Designing a minibinder against the Type IV secretion protein Rhs from Snodgrassella

Target sequence, which may be one domain of the protein: MTTKKGESRLLTPGEITMVTSLFKTAITVTSVRVYNDTCLPFQSKFGYAVTPRGAIYWPEGKFKEDYSIEIIRYMHWFMHEMTHVWQYQMGMCVICRGLISFAVEYEYDLENGNLLSEYGMEQQASIIADYYILNRFGFDAWHGLTKHKYKGHNFNNKQLGKDFWLKIYQKTLHLFLKNPKDNKALFK

Starting binder, 68 residues: SRLRRLLRRAIEAYYRARRENPGDPEIIYAAWDRFVAAMHAIKGLVEGDPELREEYYRIFREEVLKYA

Predicted complex (target, then binder):
């Protein structure tokens, strides 16, 4: 099935499997629409996806019929946007973070004892998407994707591998991993 | 410039609605809808002129960054 420009589709079975592996039942997956279209007139120029009301709008050339069979970069981007779907469905004002992602902080450091709820909306989406890649695809995929946004001093310590970094993320994501429907998993 | 004033007005109106109504998603989403419509309307004024189209993108970026 081909989704024409300007149209939307529901999540594919593969996409639902990706989403539920992390968010469990916290996302109502049957209501999520994915648009082969933009909602903002500068979206394609700046190359950003926008997820304003729990529906994902892709910039020109970045819409895929099934993100679950795409390269890791697109899976990562998809899970980042699905985190904004989660935030929206949990009652967060996703558009309140600002108008475009380059105007908000996305860099983060997990080596401070903070839970996910202590981070900004864009940081939360990065943290969850980065965790998904680390957990599913391992250290090398994760390290390549996060090298320009992770700011903790242990990032370049060659002695530390997948198990160390999984524990760091799992500590930050403790409440989320226990129950992503828990308001405290998202809100302070 | 006229284009800068139009873009600034649209961006400021959205951020004002956010600032003045921090606990009211319905008001902020309504402001978002008005902002989106304004941005499309302003782009329509420059769509036939590639130089002004680039100016639209440049000014938008500059004005939004004031709220970073």
């Amino acid at each position: 099935m081909t989704t024409k420009k300007g149209e939307s589709r529901l999540l594919t079975p593969g996409e639902i499997t990706m989403v539920t592996s992390l968010f469990k039942t916290a996302i109502t997956v049957t209501s999520v629409r994915v648009y082969n279209d933009t909602c903002l007139p500068f979206q394609s120029k700046f190359g950003y996806a926008v997820t304003p009301r729990g529906a994902i709008y892709w910039p020109e050339g970045k819409f895929k019929e099934d993100y679950s069979i795409e390269i890791i970069r697109y899976m990562h981007w998809f899970m980042h946007e699905m985190t904004h779907v989660w935030q929206y469905q949990m009652g967060m004002c996703v558009i309140c973070r600002g108008l475009i992602s380059f105007a908000v902080e996305y860099e983060y450091d997990l080596e401070n004892g903070n839970l996910l709820s202590e981070y900004g909306m864009e940081q939360q989406a990065s943290i969850i998407a980065d965790y998904y890649i680390l957990n599913r695809f391992g250290f090398d995929a994760w390290h390549g994707l996060t090298k320009h946004k992770y700011k903790g001093h242990n990032f370049n310590n060659k002695q530390l591998g997948k198990d160390f970094w999984l524990k760091i993320y799992q500590k930050t994501l403790h409440l989320f991993l226990k129950n992503p429907k828990d308001n405290k998993a998202l809100f302070k | 410039s006229r284009l800068r004033r139009l873009l600034r007005r649209a961006i400021e109106a959205y951020y004002r609605a956010r600032r003045e109504n921090p606990g009211d998603p319905e008001i902020i989403y309504a402001a978002w809808d008005r902002f989106v419509a304004a941005m499309h309307a302003i782009k329509g004024l420059v769509e036939g002129d590639p130089e002004l189209r680039e100016e639209y993108y440049r000014i938008f970026r500059e004005e939004v960054l004031k709220y970073a």

The site on the target is largely hydrophobic. One stretch runs from the loop residues Cys39, Leu40, Pro41 and Phe42 to the helical Lys45 and Phe46. Another runs from Gly91 to Ile100, with a short helical segment at Val94, Ile95 and Cys96. Pro52, Arg53 and Tyr88 complete the site.

The binder has three helices. Helix 1 lies against target Ile95, Cys96 and Leu99. Helix 2 stretches across the site from target Cys93 and Arg53 to Pro41, and helix 3 covers target Phe42, Lys45, Phe46 and Ile100. Each variant is made from, and compared with, the best design so far, called the working design. All structures and outcomes described here are computed, and none has been measured.

1. The first variant changes tyrosine 57 to leucine and leucine 65 to phenylalanine, both in helix 3. Tyr57 lies against target Phe42 and Lys45, and Leu65 against target Phe102. Predicted affinity is much lower, and the working design stands. Leu57 keeps both partners and adds target Phe46, while Phe65 only grazes target Ala103. In helix 2, Trp32, Val36 and Met39 lose contact with target Val50, Leu40 and Phe42, respectively. The new shapes in helix 3 may alter how the whole binder sits, though neither substitution can be blamed alone.

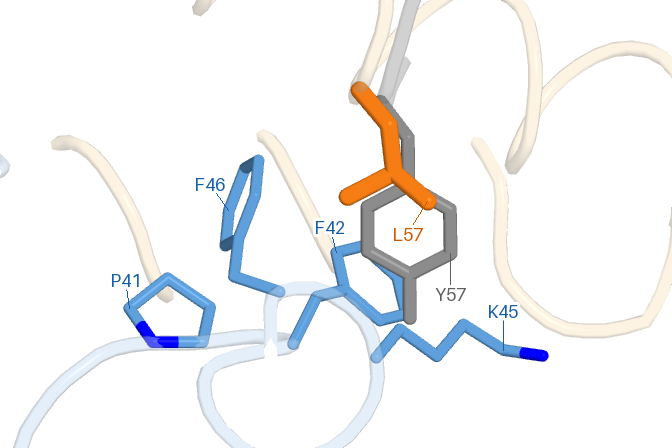
Tyrosine 57 to leucine beside target Pro41, Phe42, Lys45 and Phe46, with the old side chain in gray, the new one in orange and target residues in blue. In every panel, a dashed line is a polar contact in that particular model; the text counts only contacts that most of the models share.

2. This variant changes tyrosine 14 to arginine, valine 36 to leucine and tyrosine 57 to phenylalanine, one in each helix. Tyr14 hydrogen-bonds to the backbone of target Ile95 and touches Leu99. Val36 meets target Leu40, and Tyr57 meets target Phe42 and Lys45. The variant is predicted to bind far worse and is discarded. Its position on the target is too uncertain for contacts to be described. A charge beside the hydrophobic target Leu99 is a plausible liability, but the other substitutions could matter as much.

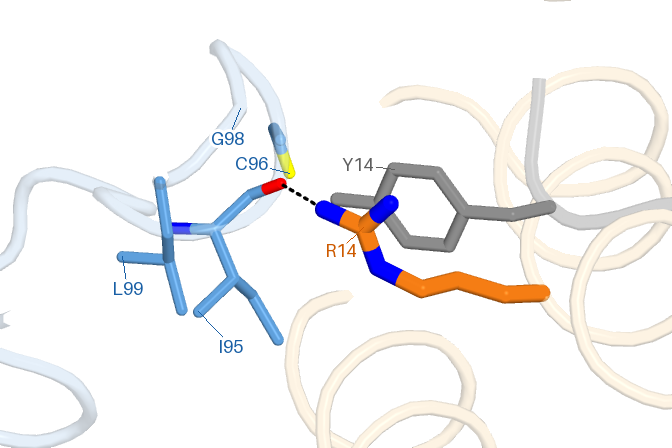
Tyrosine 14 to arginine, with target Ile95, Cys96, Gly98 and Leu99.

3. A single substitution in helix 3 takes arginine 61 to methionine. The arginine rests against target Phe102. The modelled interface deteriorates sharply, so Arg61 stays. Met61 lies against target Phe46 and Ile100 instead, and Trp32, Val36 and Met39 lose the same contacts as in variant 1. The hydrophobic methionine may favor a shifted arrangement that costs packing along helix 2. New contacts at one position have to be weighed against losses elsewhere.

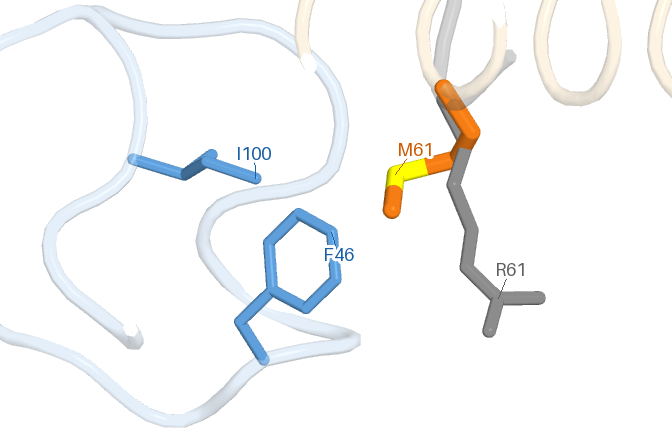
Arginine 61 to methionine, with target Phe46 and Ile100 and the old binder laid onto the new pose.

4. Next come tyrosine 15 to glutamate in helix 1 and phenylalanine 35 to tryptophan in helix 2. Tyr15 covers target Gly98 and Leu99 and hydrogen-bonds to the Leu99 backbone. Phe35 also touches target Leu99. The predicted effect is strongly negative, and neither is kept. Glu15 makes only slight contact and lacks the hydrogen bond, as expected if the partner is a backbone carbonyl, to which a carboxylate cannot donate. Trp35 adds target Leu40, but Ile28 loses target Cys93 and Ile95. Lost cover at position 15, extra bulk at 35, or both may be responsible.

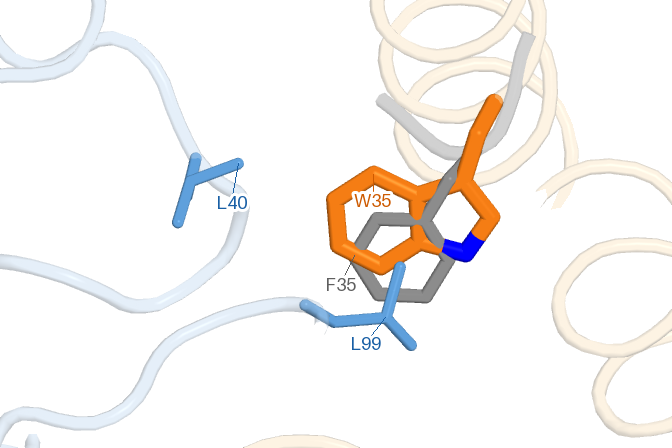
Phenylalanine 35 to tryptophan, with target Leu40 and Leu99.

5. Within helix 2, this variant changes proline 25 to asparagine and tryptophan 32 to phenylalanine. Pro25 has no steady contact with the target, whereas Trp32 sits among target Leu40, Val50, Pro52, Ile95 and Leu99. Predicted affinity is higher, and the variant becomes the working design. Asn25 hydrogen-bonds to the backbone of target Gly91 and touches Cys93, using an amide donor that proline lacks. Phe32 keeps all of the tryptophan's partners except target Val50, so a smaller ring appears sufficient for this pocket. The gain belongs to the pair.

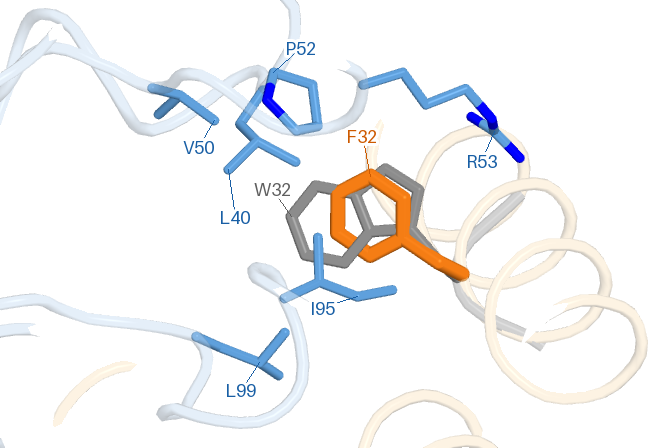
Tryptophan 32 to phenylalanine, with target Leu40, Val50, Pro52, Arg53, Ile95 and Leu99.

6. The only substitution here is tyrosine 56 to phenylalanine. This helix 3 residue just brushes target Pro41 and Phe42. The variant is predicted to bind much worse and is set aside. Phe56 makes firmer contact with target Phe42, while binder Lys43 loses its hydrogen bond to the backbone of target Pro41. The tyrosine hydroxyl may help organize this edge of the interface, but the contacts do not account for so large an effect.

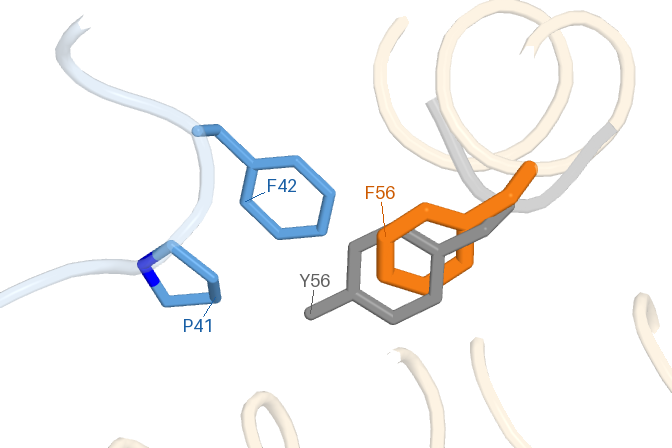
Tyrosine 56 to phenylalanine, with target Pro41 and Phe42.

7. The neighboring position changes from tyrosine 57 to isoleucine. The tyrosine still lies against target Phe42 and Lys45. The modelled interface deteriorates greatly, and Tyr57 is retained. Like leucine in variant 1, isoleucine keeps those partners and adds target Phe46. Packing around target Phe42 rearranges: binder Lys43, Val46 and Arg53 gain contact with it, while Phe35 and Met39 lose it. Binder Phe32 also leaves target Leu40. A short, branched side chain probably cannot stand in for the long, flat tyrosine with its polar tip.

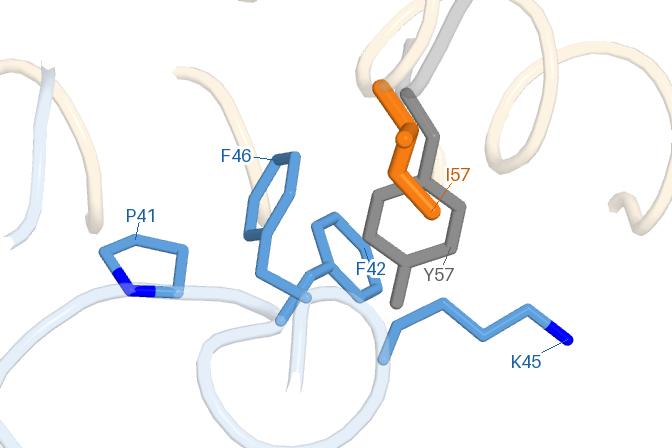
Tyrosine 57 to isoleucine, with target Pro41, Phe42, Lys45 and Phe46.

8. Along helix 2, this variant changes tyrosine 29 to asparagine, valine 36 to methionine and histidine 40 to methionine. Tyr29 nestles among target Pro52, Arg53, Tyr88, Cys93 and Ile95, and hydrogen-bonds to the backbone of Pro52 and Val94. Val36 skims target Cys39 and Leu40. His40 hydrogen-bonds to the backbone of target Cys39 and touches Pro41. Predicted affinity is far lower, and the working design is unchanged. No reliable binding arrangement emerges. Asparagine is probably too small to fill the tyrosine's place, and methionine cannot donate a side-chain hydrogen bond as histidine can, but the individual costs are unknown.

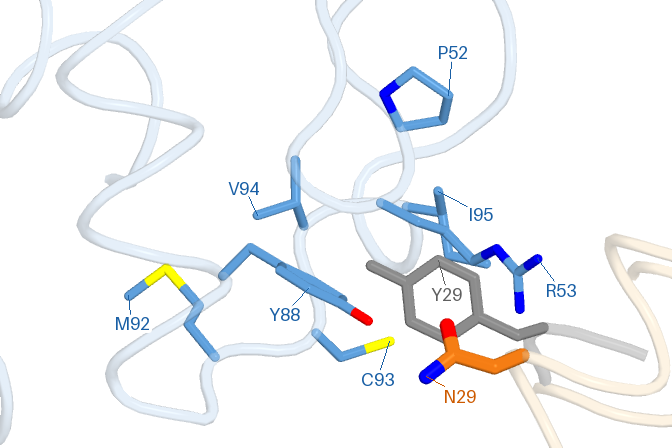
Tyrosine 29 to asparagine, with target Pro52, Arg53, Tyr88, Met92, Cys93, Val94 and Ile95.

9. In helix 1, the variant changes tyrosine 14 to phenylalanine. The tyrosine contacts target Ile95 and Leu99 and hydrogen-bonds to the Ile95 backbone. The predicted effect is positive, and Phe14 joins the working design. The hydrogen bond goes, but the ring keeps both partners. Binder Tyr15, Tyr57 and Ala68 also gain contact with target Gly98, Phe46 and Phe102, respectively. A buried hydroxyl must give up its water, and here its bond may not repay that cost. A preference for a nonpolar ring would also fit the result with arginine in variant 2.

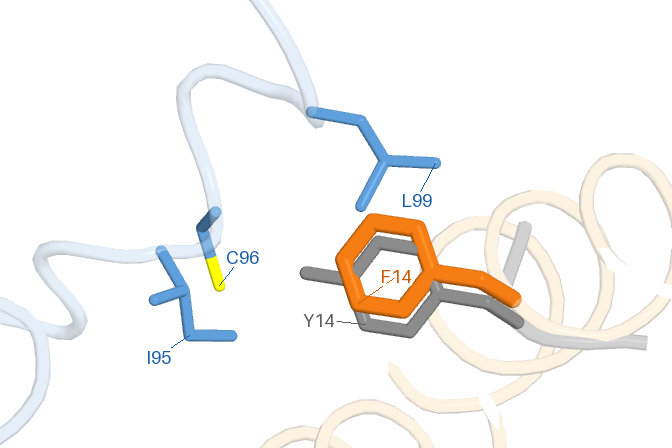
Tyrosine 14 to phenylalanine, with target Ile95, Cys96 and Leu99.

10. This variant combines arginine 18 to isoleucine, lysine 43 to aspartate and valine 64 to serine, one in each helix. Arg18 and Lys43 touch target Cys96 and Pro41, respectively, and each hydrogen-bonds to its partner's backbone. Val64 meets target Ile100. Predicted affinity is about the same, so the working design is kept. Ile18 and Asp43 preserve the packing without the hydrogen bonds, and Ser64 lightly touches target Leu99 and Ile100. Both bonds seem dispensable in this combination, although opposing effects could be cancelling.

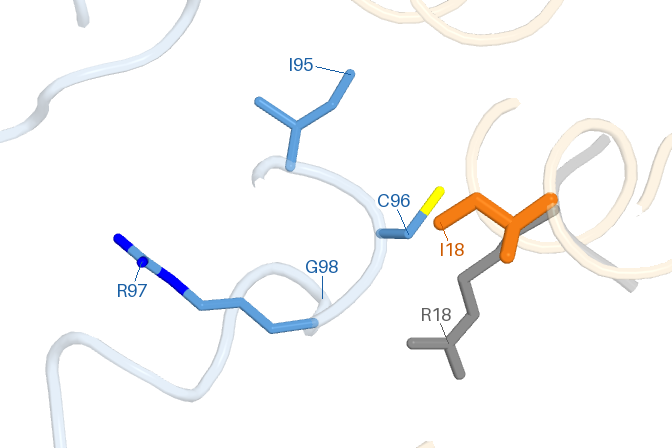
Arginine 18 to isoleucine, with target Ile95, Cys96, Arg97 and Gly98.

11. The substitutions are methionine 39 to alanine and glycine 44 to alanine in helix 2, with tyrosine 56 to phenylalanine in helix 3. Met39 lies across target Pro41 and Phe42, Gly44 has no steady target contact, and Tyr56 grazes target Pro41. The variant is predicted to bind worse and is dropped. Ala39 reaches only target Pro41, and Ala44 remains clear of the target. As in variant 6, Phe56 meets target Phe42 and binder Lys43 loses its hydrogen bond. Phe56 is already unfavorable alone, so the decline cannot be pinned on the shorter side chain at 39.

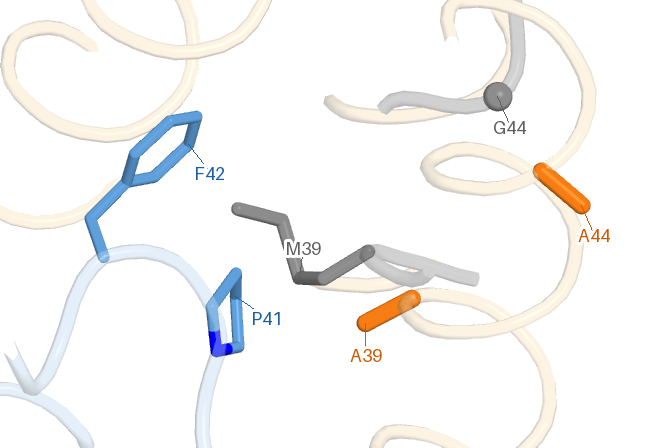
Methionine 39 to alanine and glycine 44 to alanine, with target Pro41 and Phe42.

12. Here the changes are asparagine 25 to proline and phenylalanine 32 to tyrosine. Asn25 hydrogen-bonds to the backbone of target Gly91 and touches Cys93, while Phe32 sits among target Leu40, Pro52, Ile95 and Leu99. The modelled interface deteriorates, so Asn25 and Phe32 remain. Proline again makes no steady contact, and Tyr32 loses target Leu40. The missing hydrogen bond and a hydroxyl in a hydrophobic pocket are both plausible causes. The result agrees with variant 5, but again leaves the two positions unseparated.

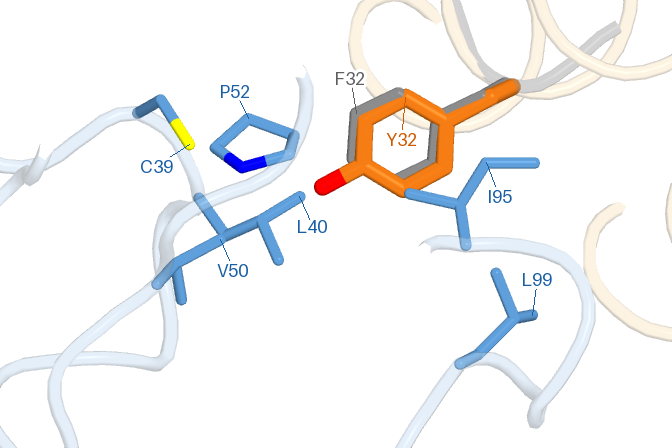
Phenylalanine 32 to tyrosine, with target Cys39, Leu40, Val50, Pro52, Ile95 and Leu99.

13. This variant changes lysine 43 to serine and arginine 61 to proline. Lys43 touches target Pro41 and bonds to its backbone, and Arg61 now only skims target Phe46, Tyr48 and Ile100. The predicted effect is negative, and neither is adopted. Ser43 keeps the contact without the bond, and Pro61 meets target Phe46. Binder Phe32, Phe35 and Phe60 lose target Leu40, Phe42 and Phe46, respectively. Since variant 10 tolerates loss of the Lys43 bond, a proline distorting helix 3 is a reasonable, though unproven, explanation.

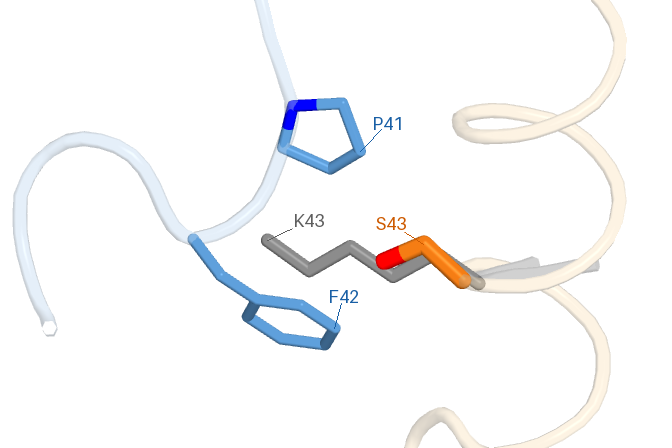
Lysine 43 to serine, with target Pro41 and Phe42.

14. Near the end of helix 3, valine 64 to serine is now made alone. The valine touches target Ile100. The predicted effect is essentially neutral, and the working design keeps Val64. Serine still reaches target Ile100, and contact with target Phe102 passes from binder Ala68 to Arg61. This position apparently accepts a small side chain, whether polar or nonpolar.

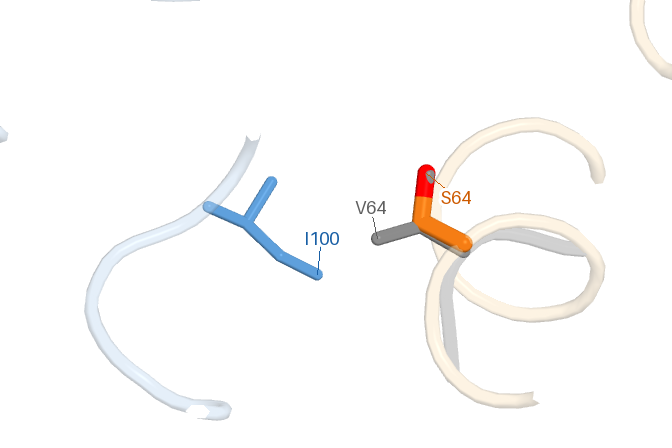
Valine 64 to serine, with target Ile100.

15. This variant joins arginine 18 to isoleucine, phenylalanine 60 to isoleucine and valine 64 to serine. Arg18 touches target Cys96 and bonds to its backbone. Phe60, in helix 3, contacts target Phe42, Phe46 and Ile100, and Val64 also meets target Ile100. The variant is predicted to bind better and becomes the working design. Ile18 stays against target Cys96, Ile60 keeps target Phe42 and Phe46, and Ser64 keeps target Ile100. Binder Phe32 gains target Cys39, while Tyr29 loses its hydrogen bonds to target Pro52 and Val94 and its contact with Cys93. The contacts therefore do not readily explain the gain. Ile60 may fit more snugly between the target's rings, but it is never tested alone.

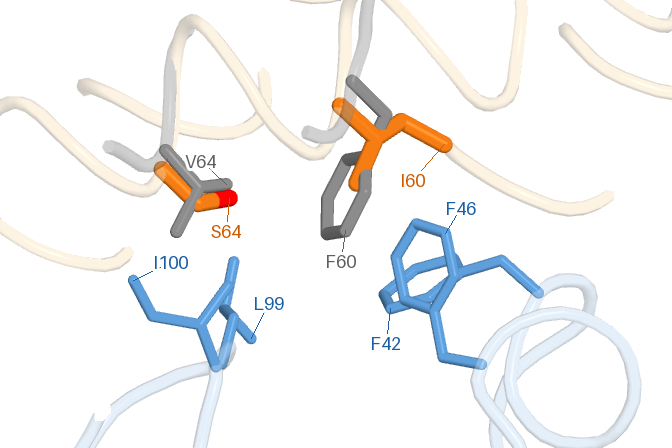
Phenylalanine 60 to isoleucine and valine 64 to serine, with target Phe42, Phe46, Leu99 and Ile100.

Variant 15 is the best design overall. It differs from the start at Phe14, Ile18, Asn25, Phe32, Ile60 and Ser64. Its predicted affinity is far higher than that of the starting binder, and its interface is modelled with confidence.

Final sequence: SRLRRLLRRAIEAFYRAIRENPGDNEIIYAAFDRFVAAMHAIKGLVEGDPELREEYYRIIREESLKYA

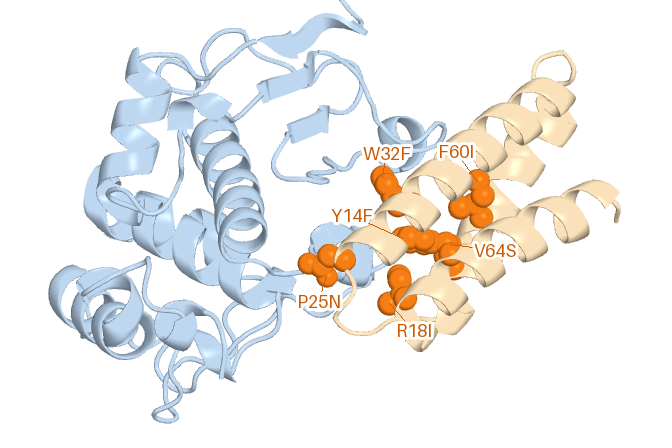
The final complex, with the target in pale blue, the binder in pale orange and the side chains that differ from the start as orange spheres.

The predictions favor a binder that covers this target's hydrophobic side chains with closely fitted partners. Around target Ile95, Cys96 and Leu99, these are binder Ile11, Phe14, Tyr15, Ile18 and Ile28, with the clearest evidence for a nonpolar ring at 14. In helix 2, the favored design has Tyr29 against target Arg53, Tyr88 and Ile95, and Phe32 between target Leu40, Pro52 and Ile95. Binder Phe35, Met39, Tyr57 and Ile60 surround target Phe42, while position 64 accepts either valine or serine.

Polar contacts complete the modelled interface. Binder Tyr15, Asn25 and Lys43 hydrogen-bond to the target backbone at Leu99, Gly91 and Pro41. Binder Asp33 and Glu54 form salt bridges with target Arg53 and Lys45, although neither is varied here.

The predictions argue most directly against phenylalanine at binder position 56, isoleucine at 57 and methionine at 61, each of which gains a hydrophobic contact yet greatly lowers predicted affinity. With less certainty, because these substitutions come in combinations, they also discourage charges at 14 and 15, a small residue at 29, tyrosine at 32 and proline at 25 or 61.